Target, a type I restriction modification DNA specificity domain-containing protein from Actinomycetes: MRTVGSIMELKRRSVRVEPDAVYREIGLRSFGRGVFHKPSVTGQSLGTKKIFAIEAGDLLFSSVFAWEGAVARAAEAEQGRVGSHRFMTYVLDDAVADADYLRFFFLSVSGLEVLRRCSPGGAGRNKTLGIKSFHAAQIPLPPLPEQQRIARMLLTAEQISQRFGSEYEQRAEACRVSLLNAAFTGKL

Starting minibinder, 64 residues: KNKKEYKKIVKELSKMSSKEQLKFLEPFFAEIEEIFENGEEPSKELVEYFYDVTFVFLDKIKKE

Predicted starting complex, target first:
């Protein structure tokens, strides 16, 4: 067990908005569906909106939807794109933590429970992830080789689901839920 | 890969903990990973087998 704050660091890479420059924003879907790319916009169109740079390898949480699985990893396609103030971008210590292991953990039943406990709120869907409580939360962190072994298996299953999941819709969802449960309830 | 061998594997997996199940299936997942790394796609038969085998985790969740 390790605290979240000991494993990864919140990074905010502010970007100065230039009116004539073009910016490529991302969005983040709930339920583990990952990032999507928005149409390009000019700095003038952004106005006074605050944006932050995203780098490949970042672990991304939506500040208001993390509790329902708005968690993703930035890939090469996200390098140099920008996100709004609602994105929490984390840099991991690669010596102790695997980004895909953590992504899958936070999409599991156990990990979602952590996010939900750290996201107090009213009746609305927007439940802000409390930075202090999130960084103090303890999560399972096995040795790095074990994390990588688990992540590879889950990535393979995810790739099958991405390519064939529309054909196997109900079985793909059941498979995702059961594999995440098996990976994170087996007492690592 | 055939249905009789599948039933035998499912029976063995149902006796295991979740951690043991993952370790047992690791070579199978590695085989599929290699197919994707080679720029190929697994056969429809292999995909169906993948979903049949992973059904065992669903049954365990129901009991927990």
């Amino acid at each position: 067990m390790r605290t979240v704050g000991s494993i990864m660091e919140l990074k905010r890479r502010s970007v100065r908005v230039e009116p004539d420059a073009v910016y490529r924003e991302i969005g983040l879907r709930s339920f583990g569906r990952g990032v999507f790319h928005k149409p390009s916009v000019t700095g003038q169109s952004l106005g006074t909106k605050k944006i932050f740079a995203i780098e490949a390898g970042d672990l991304l949480f939506s500040s208001v939807f993390a509790w329902e699985g708005a968690v993703a990893r930035a890939a090469e396609a996200e390098q140099g794109r920008v996100g709004s103030h609602r994105f929490m971008t984390y840099v991991l210590d690669d010596a102790v933590a695997d980004a895909d292991y953590l992504r899958f953990f936070f999409l599991s039943v156990s990990g979602l429970e952590v996010l939900r406990r750290c996201s107090p709120g009213g009746a609305g869907r927007n439940k802000t992830l409390g930075i202090k409580s999130f960084h103090a939360a303890q999560i399972p962190l096995p040795p790095l080789p074990e994390q990588q072994r688990i992540a590879r298996m889950l990535l393979t299953a995810e790739q099958i689901s991405q390519r064939f999941g529309s054909e196997y819709e109900q079985r793909a969802e059941a498979c995702r839920v059961s594999l995440l449960n098996a990976a994170f309830t087996g007492k690592l | 890969k055939n249905k009789k061998e599948y039933k035998k594997i499912v029976k063995e997996l149902s006796k295991m903990s979740s951690k043991e199940q993952l370790k047992f299936l690791e070579p199978f997942f590695a085989e599929i990973e290699e197919i994707f790394e080679n720029g190929e796609e697994p056969s429809k038969e292999l995909v169906e087998y993948f979903y049949d085998v992973t059904f065992v985790f669903l049954d365990k969740i129901k009991k927990e």

The site was a helical stretch near the target's C-terminus. Its nonpolar surface included Met153, Ile160, Phe164, Tyr168, Cys175 and Leu179, with charges at Arg149, Arg163, Glu167 and Arg171. The binder met it with helix 2, helix 3 and the loop between them. All structures and binding outcomes here were computed, and none came from an assay. Each mutant was built on the best design so far, called the baseline, and compared with it.

## Mutant 1

The interface after F36E+V47M was predicted to be less stable, and no reliable pose emerged. Binder Phe36, in helix 2, had rested on target Gln159, Ile160 and Arg163, while Val47, in helix 3, had met target Phe164 and Tyr168. Trading a ring for a charge may have uncovered Ile160, or the longer methionine may have fitted poorly. Both mutations were dropped.

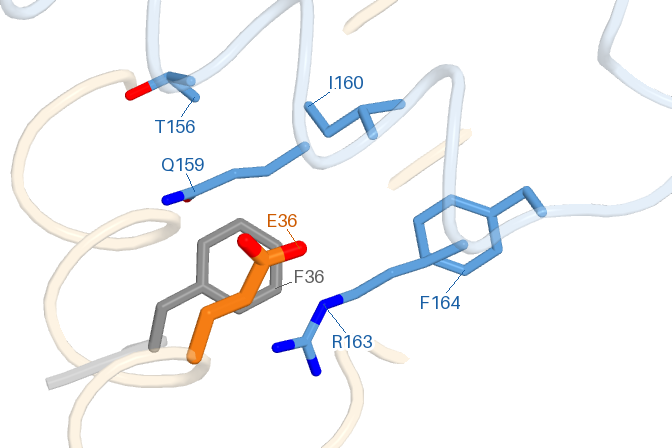
F36E by target Gln159, Ile160 and Arg163, with the old side chain gray, the new one orange and target residues blue. In every panel, a dashed line is a polar contact in that particular model; the text counts only contacts that most of the models share.

## Mutant 2

The binder was given F29L+Y51A. The computed outcome was a decline in binding, with no dependable placement on the target. Binder Phe29, in helix 2, had covered target Met153 and Leu179. Tyr51, in helix 3, had lain among target Ile160, Tyr168, Arg171, Ala172 and Cys175. Removing both rings probably hollowed out the interface, and the baseline stood.

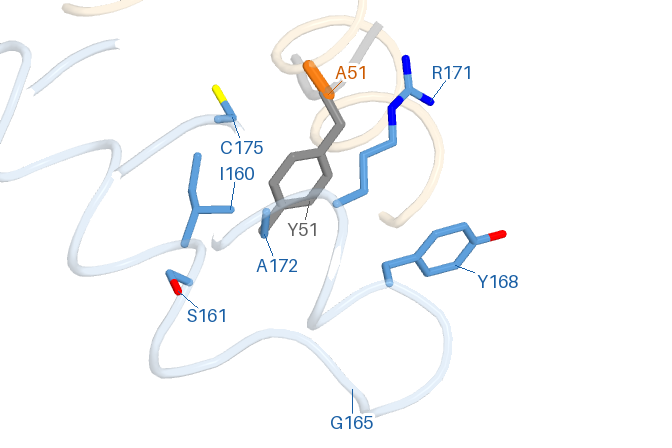
Y51A among target Ile160, Tyr168, Arg171, Ala172 and Cys175.

## Mutant 3

For E26D+V47F+I61M, binding was expected to be weaker than the baseline's, and the complex could not be modelled with confidence. Binder Glu26 had formed a salt bridge with target Arg149, and Ile61, late in helix 3, had touched target Ser178 and Asn181. Phenylalanine at 47 may have crowded target Phe164 and Tyr168, but the mutations could not be separated. None was kept.

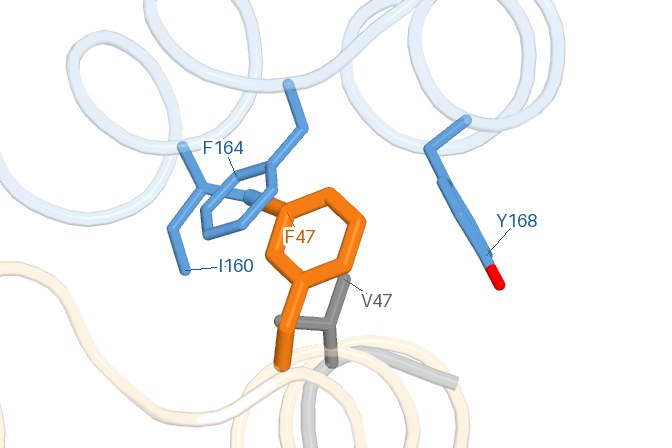
V47F beside target Ile160, Phe164 and Tyr168.

## Mutant 4

Predicted binding after L25M+F50L+L58Y was far better than the baseline's. In helix 2, Leu25 had only grazed target Met153, whereas methionine settled on Leu179. In helix 3, Leu50 gave up Phe50's packing on target Ala157 and Cys175 and only brushed Ile160, while binder Phe29 picked up Ala157 and Ile160. Tyr58 lay on target Ala174 and Val177, where leucine had met Ala174 and Ser178.

A broad ring plausibly covered these small side chains better, though no mutation was tested alone. All three entered the baseline.

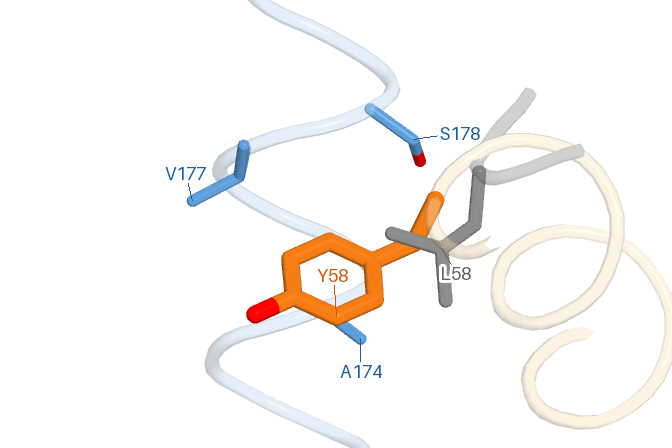
L58Y by target Ala174, Val177 and Ser178.

## Mutant 5

The modelled interface after M25L+E41D was more stable. The restored Leu25 made only faint contact with target Leu179, so methionine's packing there appeared dispensable. In the binder's loop, Asp41 kept the salt bridge that Glu41 had been making with target Arg163. A shorter acid might hold that bridge with less flexibility, but the contacts did not explain the gain. Both mutations were carried forward.

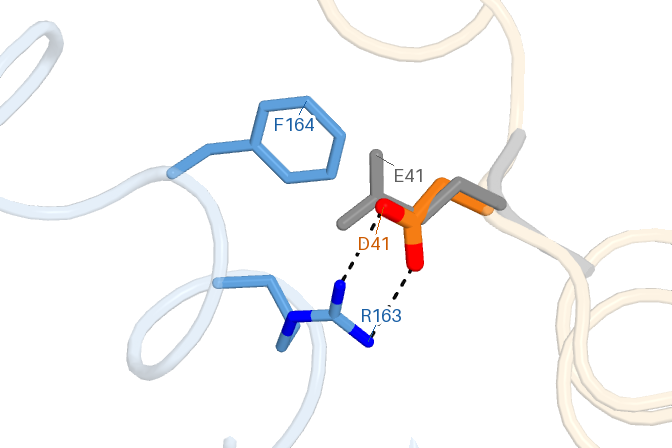
E41D near target Arg163 and Phe164.

## Mutant 6

The mutations K44Y+F57Y brought a large decline in predicted binding. At the start of helix 3, Tyr44 replaced lysine's salt bridge to target Glu167 with packing on Phe164, Glu167 and Tyr168. Phe57, by now only skimming target Ser178, became a tyrosine that leaned on Ser178 and Asn181 and hydrogen-bonded to the latter. The lost charge pair may have outweighed these additions. Neither mutation was retained.

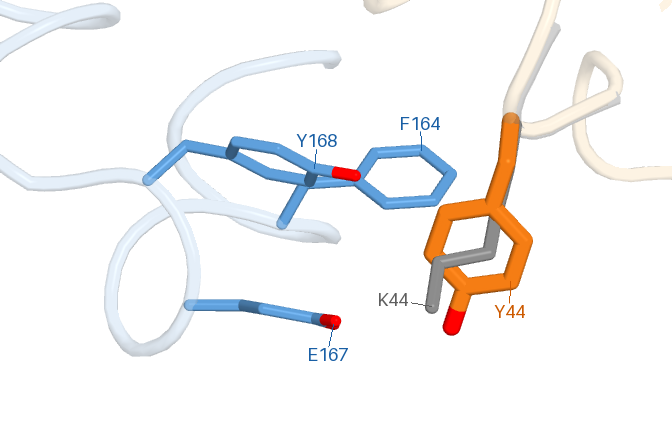
K44Y against target Phe164, Glu167 and Tyr168.

## Mutant 7

F36Y+V47N was expected to bind far more weakly than the baseline, and it found no convincing pose. Binder Phe36 had spanned target Thr156, Gln159, Ile160 and Arg163, and Val47 had sat on Ile160 and Phe164. Both mutations put polar groups near Ile160, where shedding water could be costly. Every replacement of Val47 had now accompanied an uncertain pose, though always alongside other mutations. The baseline stayed.

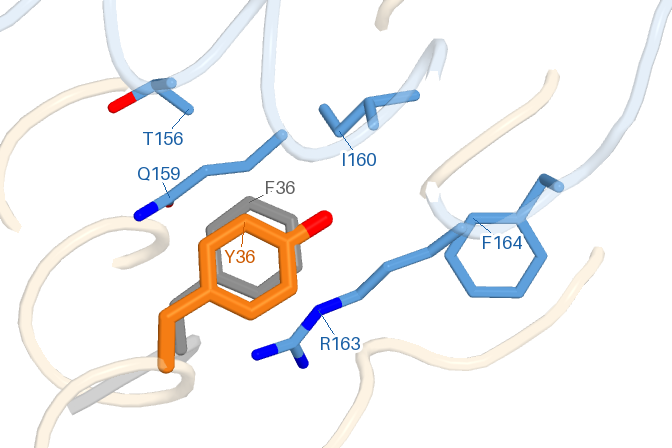
F36Y by target Thr156, Gln159, Ile160, Arg163 and Phe164.

## Mutant 8

Computed binding after Y51F+T54L was far worse than the baseline's. Phe51 kept most of tyrosine's neighbours but lost target Ala172, and it gained a backbone hydrogen bond with Arg171. Thr54, midway along helix 3, had rested on target Cys175. Leucine also reached Leu179 and made a backbone hydrogen bond with Ser178.

Elsewhere, binder Val47 left target Ile160 and Ile61 left Val177. The bulkier leucine may have shifted the helix, or the hydroxyl of Tyr51 may have mattered. The mutant was discarded.

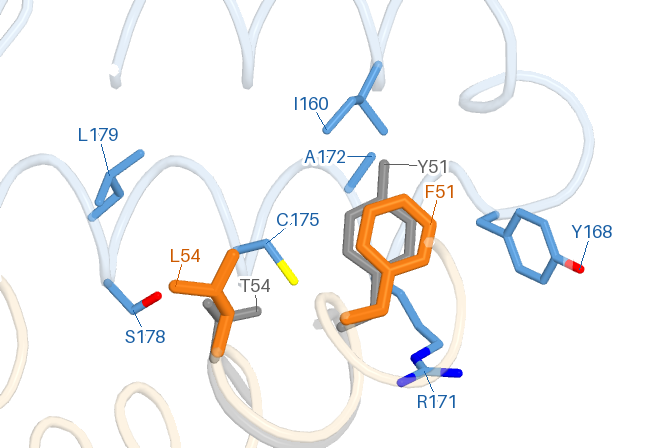
Y51F and T54L among target Ile160, Tyr168, Arg171, Cys175 and Leu179.

## Mutant 9

The interface after T54A+Y58L was predicted to be much less stable. Ala54 scarcely reached target Cys175. Leu58 kept target Ala174 and gained a backbone hydrogen bond with Ser178, but lost Val177, as did binder Ile61. Shrinking side chains on adjacent turns probably loosened this end of helix 3. Thr54 and Tyr58 remained in the baseline.

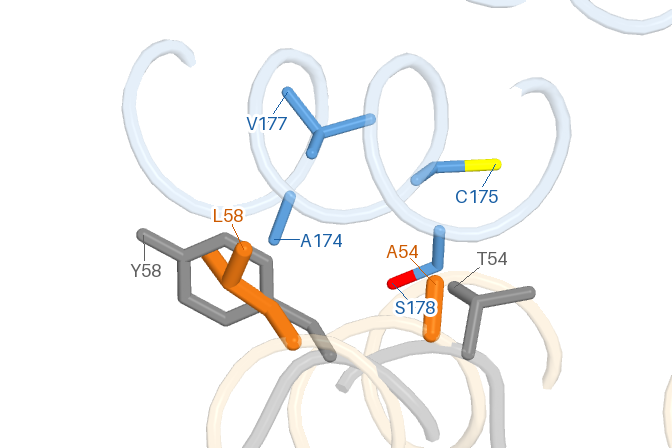
Y58L and T54A by target Ala174, Cys175, Val177 and Ser178.

## Mutant 10

With K44Y+L50F+Y58L, the computed outcome was a steep decline in binding. Tyr44 lay on target Phe164 and hydrogen-bonded to Glu167 in place of the salt bridge. Phe50 regained target Ala157, Ile160 and Cys175 as binder Phe29 withdrew from the first two, and Leu58 again lost Val177. K44Y and Y58L had each appeared in an earlier setback, making them likelier causes than L50F. All three were dropped.

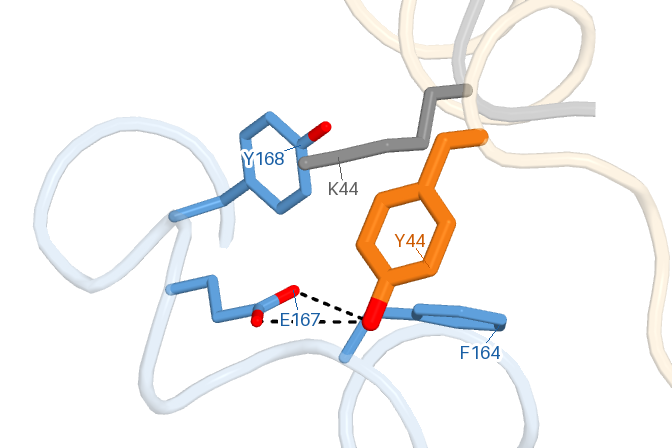
K44Y next to target Phe164, Glu167 and Tyr168.

## Mutant 11

For E33P+L50H+T54R, expected binding was far weaker than the baseline's, with no trustworthy pose. Binder Glu33 had lightly touched target Arg152 and Thr156, but proline there could disrupt helix 2. Histidine at 50 would bring polarity toward target Ile160, and arginine at 54 would put a long, charged chain where threonine had met Cys175. Any of these could have been responsible, and the baseline was unchanged.

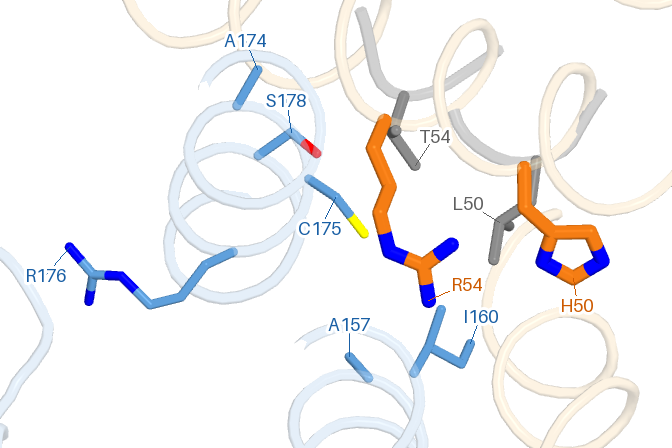
T54R and L50H, laid onto the earlier design's pose, near target Ala157, Ile160, Cys175 and Ser178.

## Mutant 12

Modelled binding after K19E+L22A+Y58H was much worse than the baseline's. Position 19, early in helix 2, had no lasting target contact with either charge. Leu22 had covered target Ala182 and Ala183, whereas alanine only grazed Lys187 and Leu188. His58 left target Ala174 and Val177 to pack and hydrogen-bond with Ser178. Reduced nonpolar coverage at 22 and 58 was a plausible cause, and nothing was carried forward.

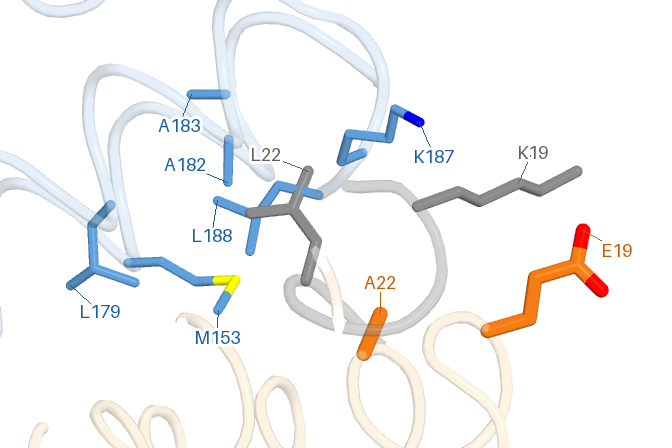
L22A and K19E near target Ala182, Ala183, Lys187 and Leu188.

## Mutant 13

The interface after P42V+L50A was predicted to be about as stable as before. In the loop, Val42 rested on target Phe164 as proline had, and binder Lys44 joined it there. Ala50 had no persistent target contact, but leucine had only brushed Ile160, so there was apparently little to lose. With no clear gain, the baseline stood.

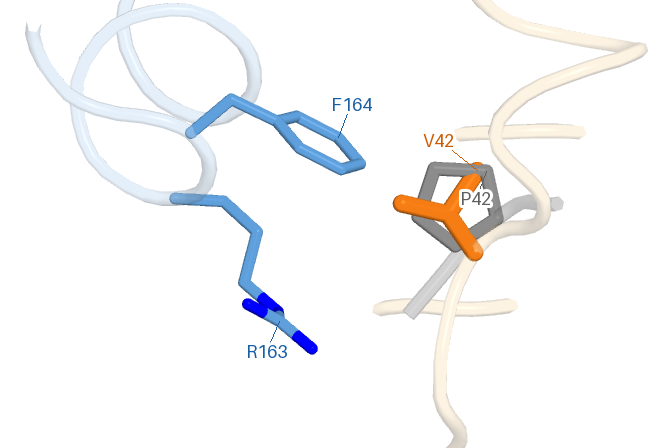
P42V beside target Arg163 and Phe164.

## Mutant 14

E33D+F55E produced essentially no change in computed binding. Asp33 turned a faint contact with target Arg152 into a salt bridge. In helix 3, Phe55 had touched target Ala174, while glutamate paired with Arg171 instead. The new bridges may only have repaid the cost of desolvating their charges and losing the ring. Neither mutation was adopted.

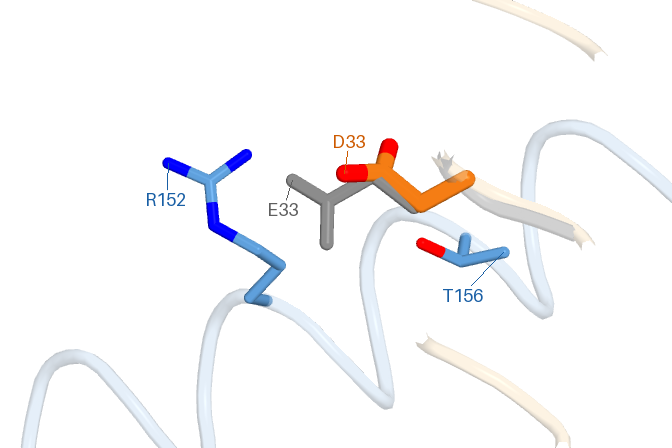
E33D near target Arg152 and Thr156.

## Mutant 15

Q21M+T54W+I61H was expected to bind much more weakly than the baseline. Trp54 spread over target Ala157, Cys175, Arg176 and Leu179 and hydrogen-bonded to the Cys175 backbone. However, Met21 lost glutamine's light touch on target Ser178 and Ala182, and His61 lost isoleucine's packing on Val177, Ser178 and Asn181. Binder Ser18 and Leu22 also came away from Ala182. The large indole may have wedged this end of the interface open. The mutant was set aside.

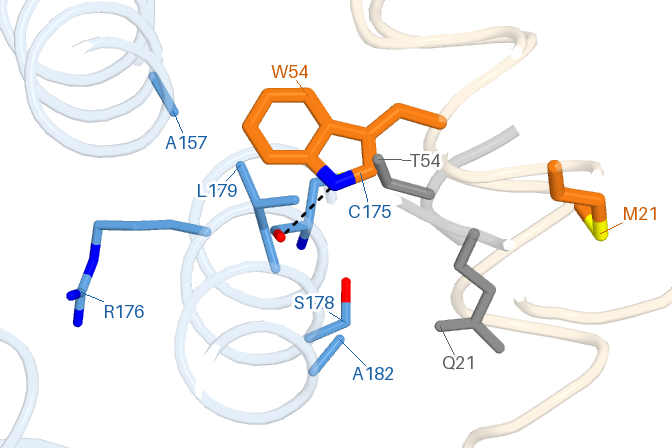
T54W and Q21M near target Ala157, Cys175, Arg176, Leu179 and Ala182.

## Mutant 16

Predicted binding after E26R+L50F+F57Y was better than the baseline's. Arg26 gave up the salt bridge to target Arg149 and placed a like charge near it, yet it stayed on Met153 and hydrogen-bonded to the backbone of Leu188. Tyr57 bonded to the backbone of target Lys187, and binder Leu22 moved from Ala182 and Ala183 onto Leu188. Phe50 recovered its packing on target Ala157, Ile160 and Cys175.

Holding the target's tail and filling the space at 50 may together have outweighed the repulsion. All three mutations were kept. The gain also pointed to K44Y, rather than F57Y, as the likelier problem in mutant 6.

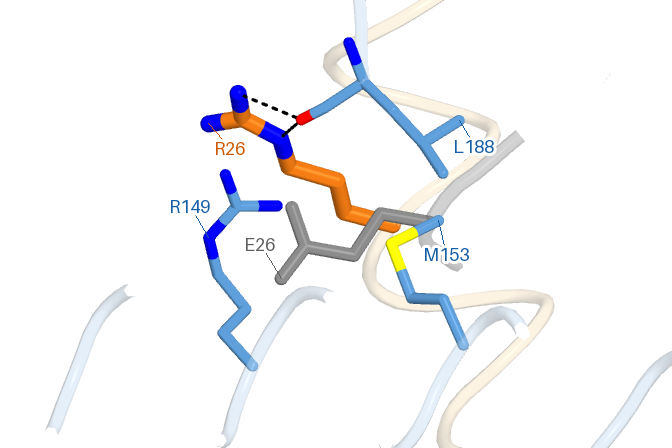
E26R among target Arg149, Met153 and Leu188.

## The final design and what the target favors

Mutant 16 was the best design overall: KNKKEYKKIVKELSKMSSKEQLKFLRPFFAEIEEIFENGEDPSKELVEYFYDVTFVYYDKIKKE

It differed from the start by E26R+E41D+F57Y+L58Y and was predicted to bind far better, with a confidently modelled interface. Its Tyr58 had shifted onto target Ser178 and Asn181, and Ile61 onto Lys187.

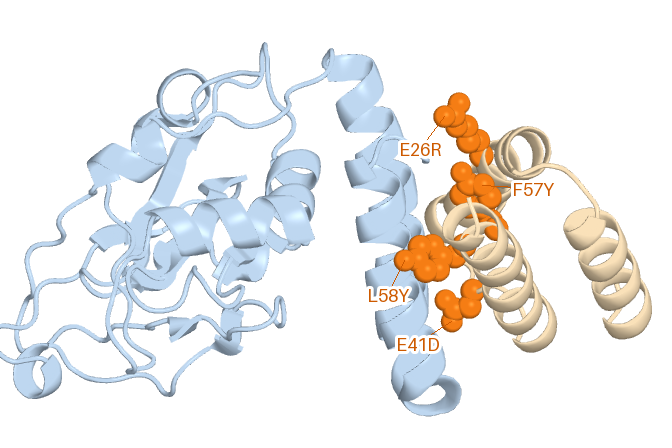
The whole final complex, with the target pale blue, the binder pale orange and side chains that differ from the start as orange spheres.

Since mutations always came in groups, preferences at single positions remained inferences. The predictions favored a nonpolar and aromatic core on the binder: Phe29 over target Met153 and Leu179, and Ile32, Phe36, Val47, Phe50 and Tyr51 around target Ile160. Position 47 seemed to need a compact hydrophobe. Threonine suited position 54, against target Cys175, as both smaller and larger replacements accompanied large predicted losses. So did every replacement of Tyr58. Positions 33, 42, 50 and 55 appeared more tolerant.

At the rim, the predictions favored an acid at binder 41 for target Arg163 and lysine at 44 for target Glu167. They also favored hydrogen-bond donors at 26 and 57 for the backbone of the target's tail, with Leu22 against target Leu188. They argued against stripping the core rings, adding polarity at 47 or bulk at 47 or 54, and trading the Lys44 salt bridge for aromatic packing.